Interviewer: The target is the DUF2949 domain-containing protein from Bacteria, and the binder is a nanobody.

Target sequence: MKQEMNASHQEQLLDFLQEKLAISPKAIAMVLRLNEQNPGPLPMLLWQYGLISLEQLEQIFDWMAS

Starting nanobody sequence: QVQLVESGGGLVQAGGSLRLSCAASGSLFSDNVMGWYRQAPGKQRELVAVIPSDGNTKYADSVEGRSTISSDNAKNTVYLQLSSLKPEDTAVYYCNAIEFGRGNPFRVTKYWGQGTQVTVSS

In silico complex, binder last:
């Protein structure tokens, strides 16, 4: 159940990033690959590599807290 | 689980400086993201500065060049140094922490302090 919930939450987050924030699928694929090599929360990887703005980071945190 | 307590606010003349402190009690994980927000009377709360655990800080345009966010991990304390203060910086300043979920890294919990008033006189 927890593994299935995490996969569903990950899919929902990825949809939010693409549909609401217009983050490119290429950027998303890059951070997913980076996460396999150096695990970390996806928003912080996006932030670390300059792929999102401060406003977008705040919107992501608001979504993740809802 | 986590309590945040701000201090260091007050009345200061324009051009002056203040150092705000945010002491965290309880356990924070190493990947927490700390930040400062402010809310002026009649306005929406706005993000001022963010310090992630890796130290890659960012600032809102309105305070960039006039503020520094920093942390002292030994004291579980985050600071916001404000300088060249203007009357428009008058607001309640809130400390914020983002905690990523254990076992669910796609959820977060937000923690807020009580706020500390900064008043800048002309």
């Amino acid at each position: 159940m927890k593994q299935e919930m995490n996969a569903s939450h990950q899919e929902q987050l990825l949809d939010f990033l693409q549909e609401k924030l217009a983050i490119s699928p290429k950027a998303i694929a890059m951070v997913l690959r980076l996460n396999e090599q150096n695990p970390g929360p996806l928003p912080m990887l996006l932030w670390q590599y300059g792929l999102i703005s401060l406003e977008q980071l705040e919107q992501i945190f608001d979504w993740m807290a809802s | 689980q986590v309590q945040l307590v701000e201090s260091g606010g007050g009345l200061v003349q324009a051009g002056g400086s203040l150092r705000l402190s945010c002491a965290a009690s309880g356990s924070l994980f190493s990947d927490n993201v700390m930040g400062w927000y402010r809310q002026a009377p009649g306005k929406q709360r706005e993000l001022v500065a963010v310090i992630p655990s890796d130290g890659n800080t960012k600032y809102a345009d309105s305070v960039e060049g006039r503020s520094t966010i920093s942390s002292d991990n030994a004291k579980n304390t985050v600071y916001l140094q404000l300088s060249s203060l203007k009357p428009e910086d008058t607001a309640v300043y809130y400390c914020n922490a983002i905690e990523f979920g254990r076992g669910n890294p796609f959820r977060v919990t937000k923690y807020w302090g009580q706020g500390t008033q900064v008043t800048v006189s002309s």

Designer: Every structure and every binding effect discussed here is computed, and none has been measured. Residue numbers simply count along each chain as shown, so the nanobody's do not follow an antibody numbering scheme.

Interviewer: Trial 1 makes the mutation I98L in CDR3 of the nanobody. What happens?

Designer: Predicted affinity falls sharply, so the starting design remains the parent sequence. In that parent, the binder's I98 lies against F61 of the target, a greasy contact between two nonpolar side chains. With L98 the model settles on no reliable placement, which leaves no new contacts to compare. Leucine is just as nonpolar and has the same number of atoms as isoleucine, differing only in where it branches. The contacts therefore don't explain so large a drop.

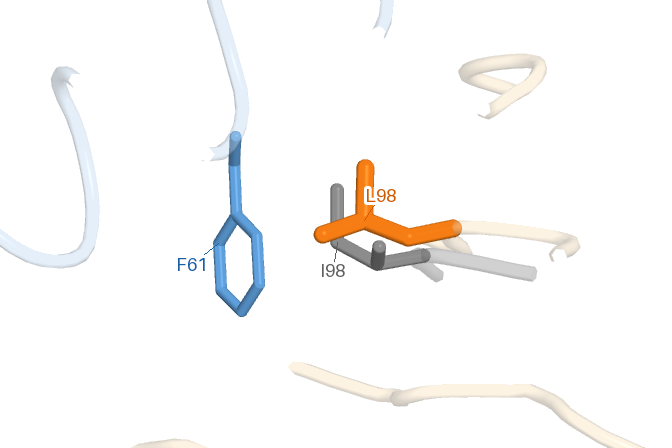
I98L in the nanobody's CDR3, with the old side chain in gray, the new one in orange and target residue F61 in blue. These views use one predicted model apiece and draw its polar contacts as dashes; the text follows the consensus of the predictions, so the two can differ.

Interviewer: Trial 2 is F106S, also in CDR3. What does trading a large aromatic for a small polar residue do?

Designer: The predicted effect is positive, and F106S is carried forward. In the parent sequence, F106 rests on the target's N6, H9, Q10 and L42, a mostly polar patch. S106 touches H9, Q10 and L13 instead, and it hydrogen-bonds to H9 through both its backbone and its side chain. There is a price elsewhere: the binder's N56, G103 and N104 lose their hydrogen bonds to target residues W47, N6 and H9. The likely reason for the net gain is that a small polar side chain suits polar surroundings better than a phenyl ring does.

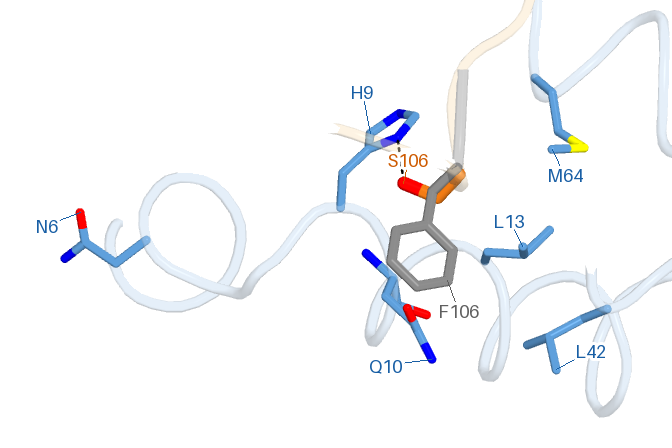
F106S beside target residues N6, H9, Q10, L13, L42 and M64.

Interviewer: Trial 3 moves to CDR2 with P52S. Does it help or hurt?

Designer: Predicted affinity rises again, and P52S joins F106S in the parent sequence. P52 sits against M44 of the target, while S52 sits against W47. The neighbours change too. The binder's V33 and V50 now reach W47, and the side chain of K58 gains a hydrogen bond to the backbone of the target's I52. S106 gives up its contact with L13. Perhaps the smaller serine lets the surrounding residues gather more closely around the tryptophan, though that is an inference from the new contacts.

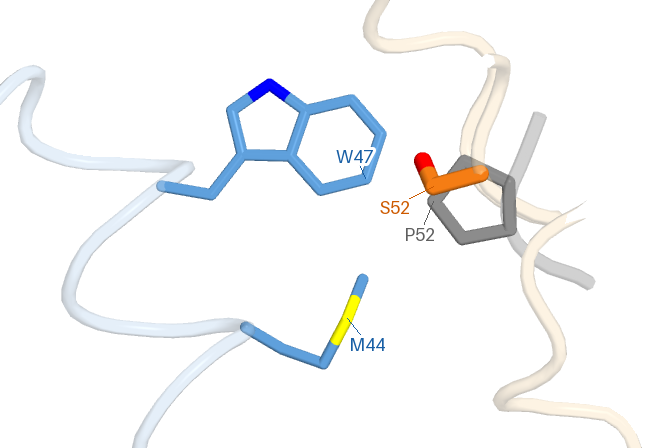
P52S in CDR2, with target residues M44 and W47.

Interviewer: Trial 4 combines two CDR3 mutations, F100V + R107L. How does the pair fare?

Designer: Predicted affinity is far lower, and the parent sequence stays as it is. Before the change, F100 is surrounded by target residues P41, P43, M44, F61 and M64, while R107 lies against H9. With both replaced, the model offers no dependable pose. Valine is nonpolar but much smaller than phenylalanine, so it probably fills that greasy pocket poorly. Still, the two mutations arrive together, and this trial can't say how much of the loss belongs to R107L.

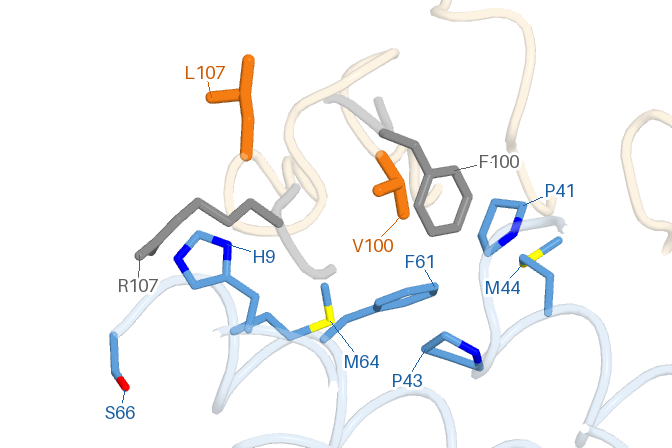
F100V + R107L, with target residues H9, P41, P43, M44, F61, M64 and S66.

Interviewer: Trial 5 returns to position 52 with S52Y. Would an aromatic side chain do more there than serine?

Designer: No, predicted affinity drops, and S52 is kept. Y52 does touch more of the target, meeting M44 as well as the W47 that S52 already contacts. But the binder's V33 loses W47, and its P105 loses P41. A plausible reading is that the bulky tyrosine wins its own contact at the expense of its neighbours'.

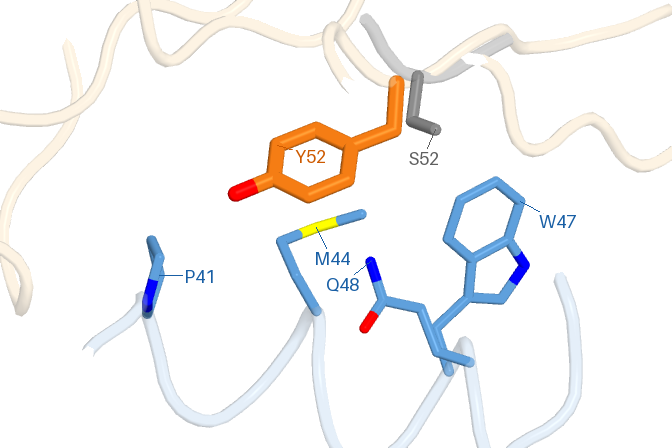
S52Y, with target residues P41, M44, W47 and Q48.

Interviewer: Trial 6 pairs two CDR2 mutations, S52N + K58M. What do they do together?

Designer: Predicted affinity is essentially unchanged, so the pair isn't adopted. N52 keeps the contact with the target's W47. K58 lies along W47, S53 and L54 and hydrogen-bonds through its side chain to the backbone of I52. M58 cannot make that bond, but it holds the same three neighbours and adds L57. The extra nonpolar contact may make up for the missing hydrogen bond, although a pair of mutations can also hide opposing effects.

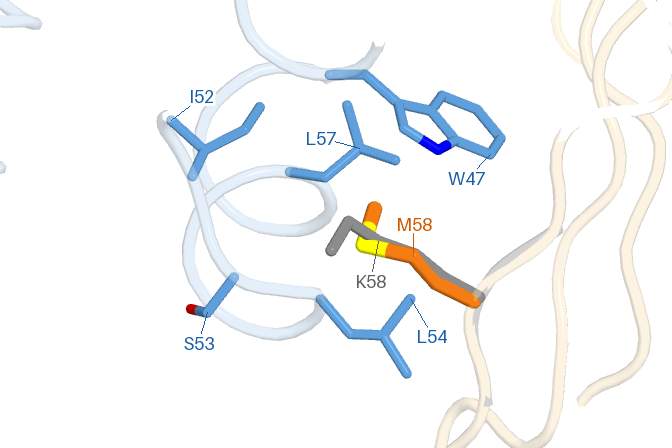
K58M, with target residues W47, I52, S53, L54 and L57.

Interviewer: Trial 7 tries I98L again, now that the parent sequence carries S106 and S52. Is the result any different?

Designer: The predicted effect is still negative, though less severe than in the original background, and I98 stays. This time there is a pose to inspect, and L98 still touches the target's F61. The differences lie around it: the binder's V50 loses L54, F100 loses P43 and K110 loses F61, while S106 regains L13. Since leucine is as greasy as isoleucine, the change in branching may be disturbing how the neighbours settle.

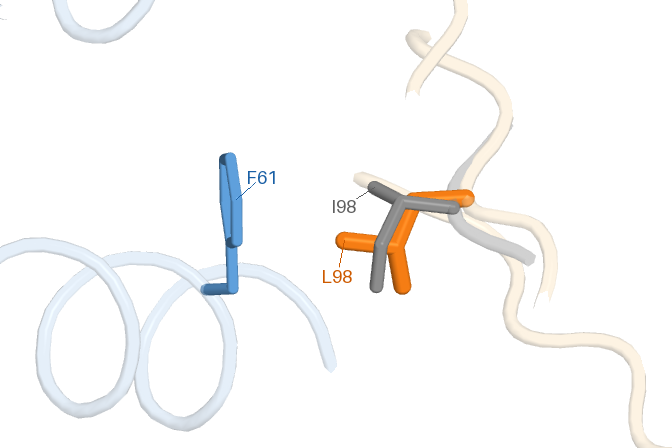
I98L in the background carrying S52 and S106, with target residue F61.

Interviewer: Trial 8 is F100L on its own. Leucine is bigger than valine, so does it hold the site?

Designer: Predicted affinity collapses, and F100 remains. The parent's phenylalanine touches the target's P41, P43, M44, F61 and M64, whereas the model finds no trustworthy placement with L100. Leucine is nonpolar, so greasiness alone doesn't seem to be enough. The flat aromatic ring probably matters as well.

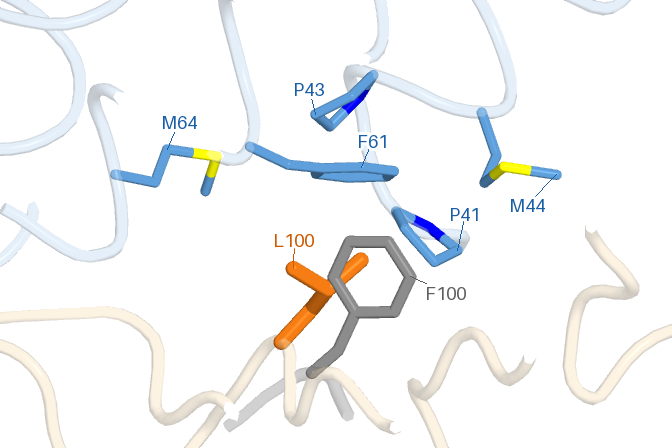
F100L, with target residues P41, P43, M44, F61 and M64.

Interviewer: Trial 9 joins CDR2 and CDR3 mutations, N56L + S106N. What is the outcome?

Designer: There is no real change in predicted affinity, and the parent sequence is retained. L56 keeps N56's contact with the target's W47 and adds Q48. N106 loses both of S106's hydrogen bonds to H9, but it lies against H9 and Q10. One gain may be offsetting one loss, yet the trial can't separate the two positions.

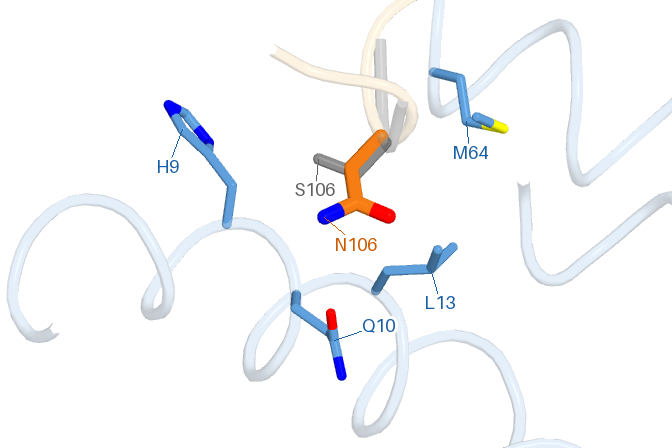
S106N, with target residues H9, Q10, L13 and M64.

Interviewer: Trial 10 is I98L + S106M, both in CDR3. How does a longer, nonpolar side chain at 106 do alongside L98?

Designer: Predicted affinity falls a long way, and neither mutation is kept. I98 and S106 contact the target's F61 and H9 respectively in the parent sequence, and no confident arrangement replaces them. I98L alone already lowers predicted affinity in this background, though less severely. That makes S106M a suspect for the additional loss, perhaps because methionine cannot offer the side-chain hydrogen bond that serine makes to H9. The pairing keeps this uncertain.

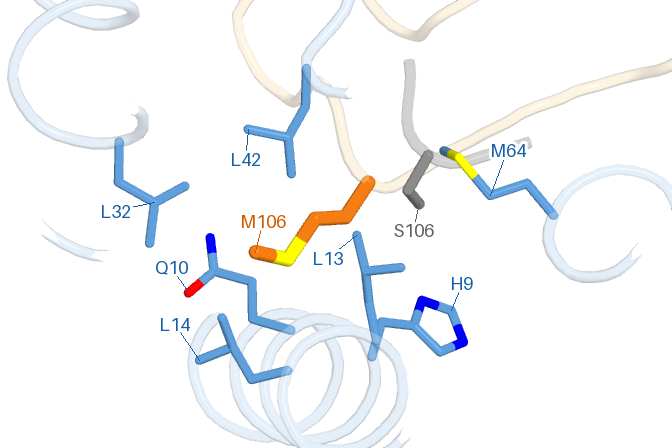
S106M, with target residues H9, Q10, L13, L14, L32, L42 and M64.

Interviewer: Trial 11 tests K58M without a partner. Does it move the prediction?

Designer: It leaves predicted affinity about where it was, and K58 stays in the parent sequence. The contacts repeat the earlier pattern: the hydrogen bond to the backbone of the target's I52 disappears, W47, S53 and L54 are still covered, and L57 is added. With the mutation isolated, the inference is firmer that nonpolar contact can stand in for the lysine's polar one here.

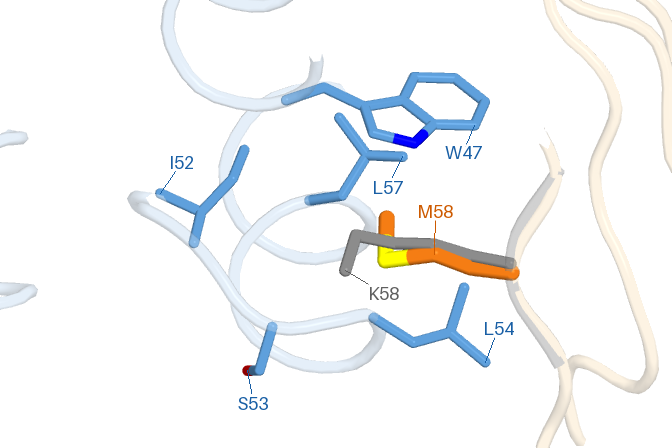
K58M as a single mutation, with target residues W47, I52, S53, L54 and L57.

Interviewer: Trial 12 is K110G, near the end of CDR3. What follows from removing that side chain?

Designer: Predicted affinity plunges, so K110 is kept. The lysine forms a salt bridge with the target's D62 and lies against F61 and A65. Glycine has no side chain with which to do either, and the model no longer gives a reliable pose. Losing a positive charge opposite an aspartate is the most likely cause.

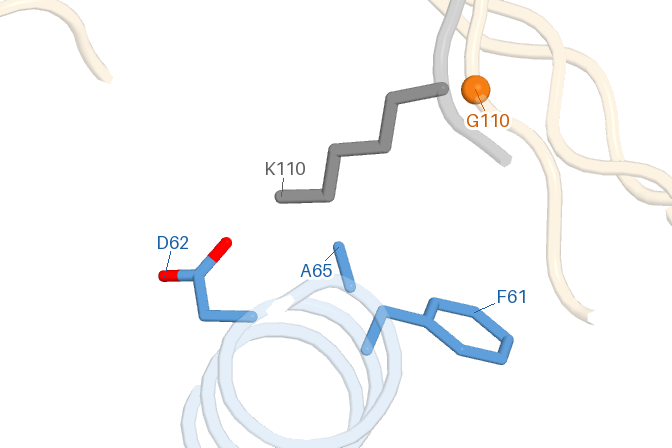
K110G laid onto the parent's pose, with target residues F61, D62 and A65.

Interviewer: Trial 13 is I51V, a small trim in CDR2. Does it register?

Designer: Hardly: predicted affinity holds steady, and I51 is retained. Both the isoleucine and the valine only graze W47 of the target. Removing one carbon from a side chain at the margin of the interface should matter little, and the prediction agrees.

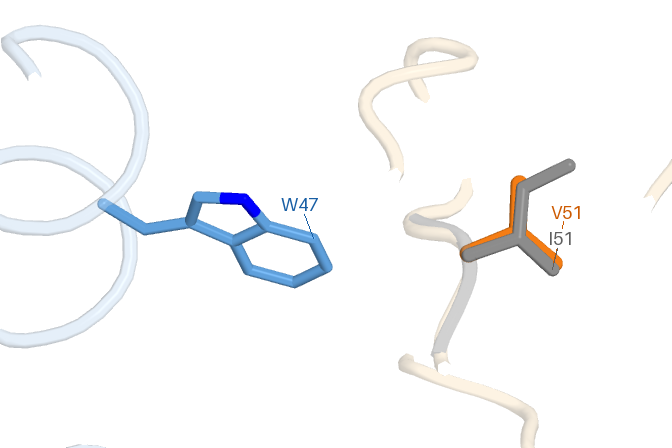
I51V, with target residue W47.

Interviewer: Trial 14 puts a small polar residue at position 100, F100S. Serine is favored at 106 and 52, so how does it do here?

Designer: Very badly, with predicted affinity far below the parent's, and F100 stays. The surroundings differ from those at 106: F100 faces the target's P41, P43, M44, F61 and M64, which are all nonpolar. Serine is too small and too polar to replace a phenyl ring among them, which probably explains why no convincing pose emerges.

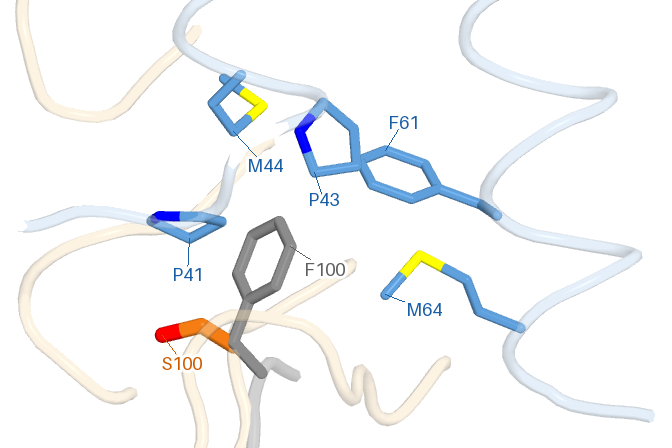
F100S, with target residues P41, P43, M44, F61 and M64.

Interviewer: Trial 15 keeps the ring and adds a hydroxyl, F100Y. Is that close enough?

Designer: Apparently not, because predicted affinity again drops severely and the parent sequence stands. The ring is preserved, yet the model can't place Y100 confidently against the residues that F100 touches. The added hydroxyl is polar and takes up space, and either property could be unwelcome in such a greasy setting.

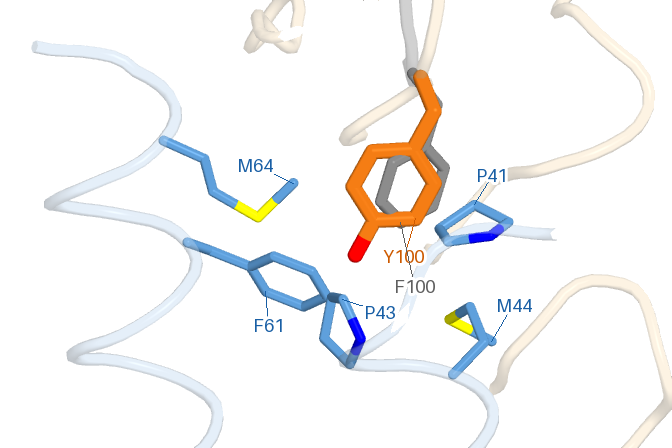
F100Y laid onto the parent's pose, with target residues P41, P43, M44, F61 and M64.

Interviewer: Trial 16 combines S106Q + V108A in CDR3. One side chain grows while the other shrinks. What is the result?

Designer: Predicted affinity is higher, and both mutations enter the parent sequence. Q106 keeps the backbone hydrogen bond to the target's H9 and adds side-chain hydrogen bonds to the backbone of G40 and L42. It also lies against Q10, L13, P41 and L42. A108 keeps V108's backbone-to-backbone hydrogen bond with M64 but loses contact with A65. Nearby, P105 gains G40, F100 loses P43 and K110 loses F61. Glutamine's longer polar side chain likely accounts for the new hydrogen bonds, but the improvement belongs to the pair, since neither mutation is tested alone.

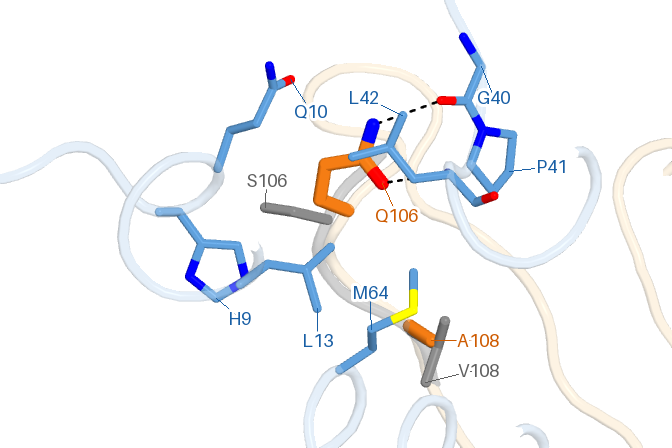
S106Q + V108A, with target residues H9, Q10, L13, G40, P41, L42 and M64.

Interviewer: Trial 17 is F100N + Q106Y, built on that new parent. Where does it land?

Designer: Far lower in predicted affinity, and neither mutation is carried forward. F100 leaves its nonpolar neighbours P41, M44, F61 and M64 on the target, and Q106 leaves its hydrogen bonds to H9, G40 and L42. No dependable pose takes their place. A polar asparagine is a poor match for F100's surroundings, which may be enough to cause the drop, but the share due to Q106Y can't be read from this trial.

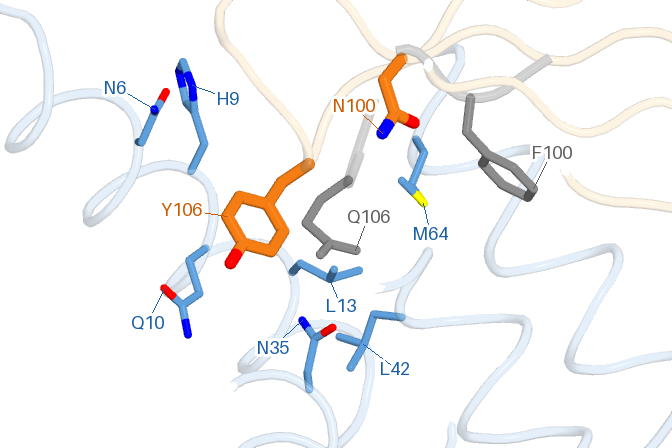
F100N + Q106Y, with target residues N6, H9, Q10, L13, N35, L42 and M64.

Interviewer: Trial 18 is S52N + Q106F, which brings back the original phenylalanine at 106. How does it compare?

Designer: The predicted effect is strongly negative, and the parent sequence is unchanged. N52 still touches the target's W47, as S52 does. F106 lies against N6, H9 and Q10, but all of Q106's hydrogen bonds are gone, along with P105's contacts with G40 and P41. N104 does gain a hydrogen bond to H9. The nonpolar ring's inability to replace glutamine's side-chain hydrogen bonds is a likely factor, though S52N changes at the same time.

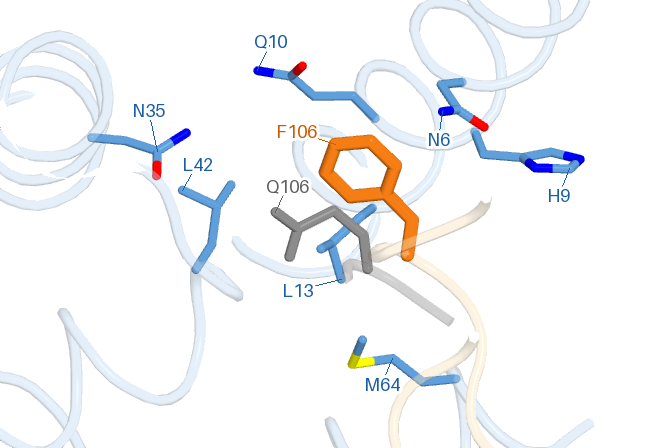
Q106F, with target residues N6, H9, Q10, L13, N35, L42 and M64.

Interviewer: Which sequence is the overall best, then?

Designer: It is the parent sequence from trial 16, which differs from the start by P52S + F106Q + V108A. Its predicted affinity is far higher than the starting design's.

Final nanobody sequence: QVQLVESGGGLVQAGGSLRLSCAASGSLFSDNVMGWYRQAPGKQRELVAVISSDGNTKYADSVEGRSTISSDNAKNTVYLQLSSLKPEDTAVYYCNAIEFGRGNPQRATKYWGQGTQVTVSS

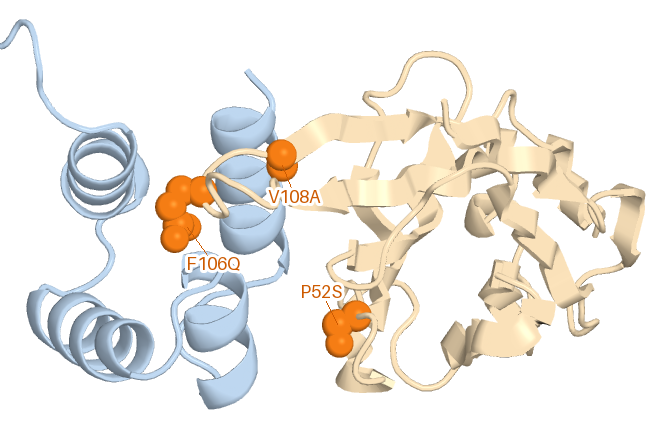
The whole final complex, with the target in pale blue, the nanobody in pale orange and the side chains that differ from the start as orange spheres.

Interviewer: What does this target want from a binder?

Designer: The predictions favor an aromatic, fully nonpolar anchor at binder position 100, set among the target's P41, M44, F61 and M64. Phenylalanine is the only residue that works there; leucine, serine and tyrosine each fail alone, and valine and asparagine fail in pairs. Beside it, position 98 prefers isoleucine to leucine against F61, for reasons the contacts leave unclear. Position 110 calls for a positive charge to meet D62, and removing the lysine side chain is heavily penalized.

Position 106 favors a polar side chain near H9, Q10 and the backbone of G40 and L42. Serine improves on phenylalanine, and glutamine does better still, though it arrives with V108A. Large nonpolar or aromatic residues are best avoided there, with the caution that methionine, tyrosine and the return to phenylalanine are all tested in pairs. At 108, alanine is acceptable in that winning pair, and the backbone bond to M64 survives the trim.

Around W47, small serine at 52 is favored over proline and tyrosine. Position 58 tolerates lysine or methionine, and 51 accepts isoleucine or valine, so those two offer little leverage. The broad lesson is to match each patch: greasy and aromatic at the centre, polar beside H9, positive opposite D62, and compact against W47.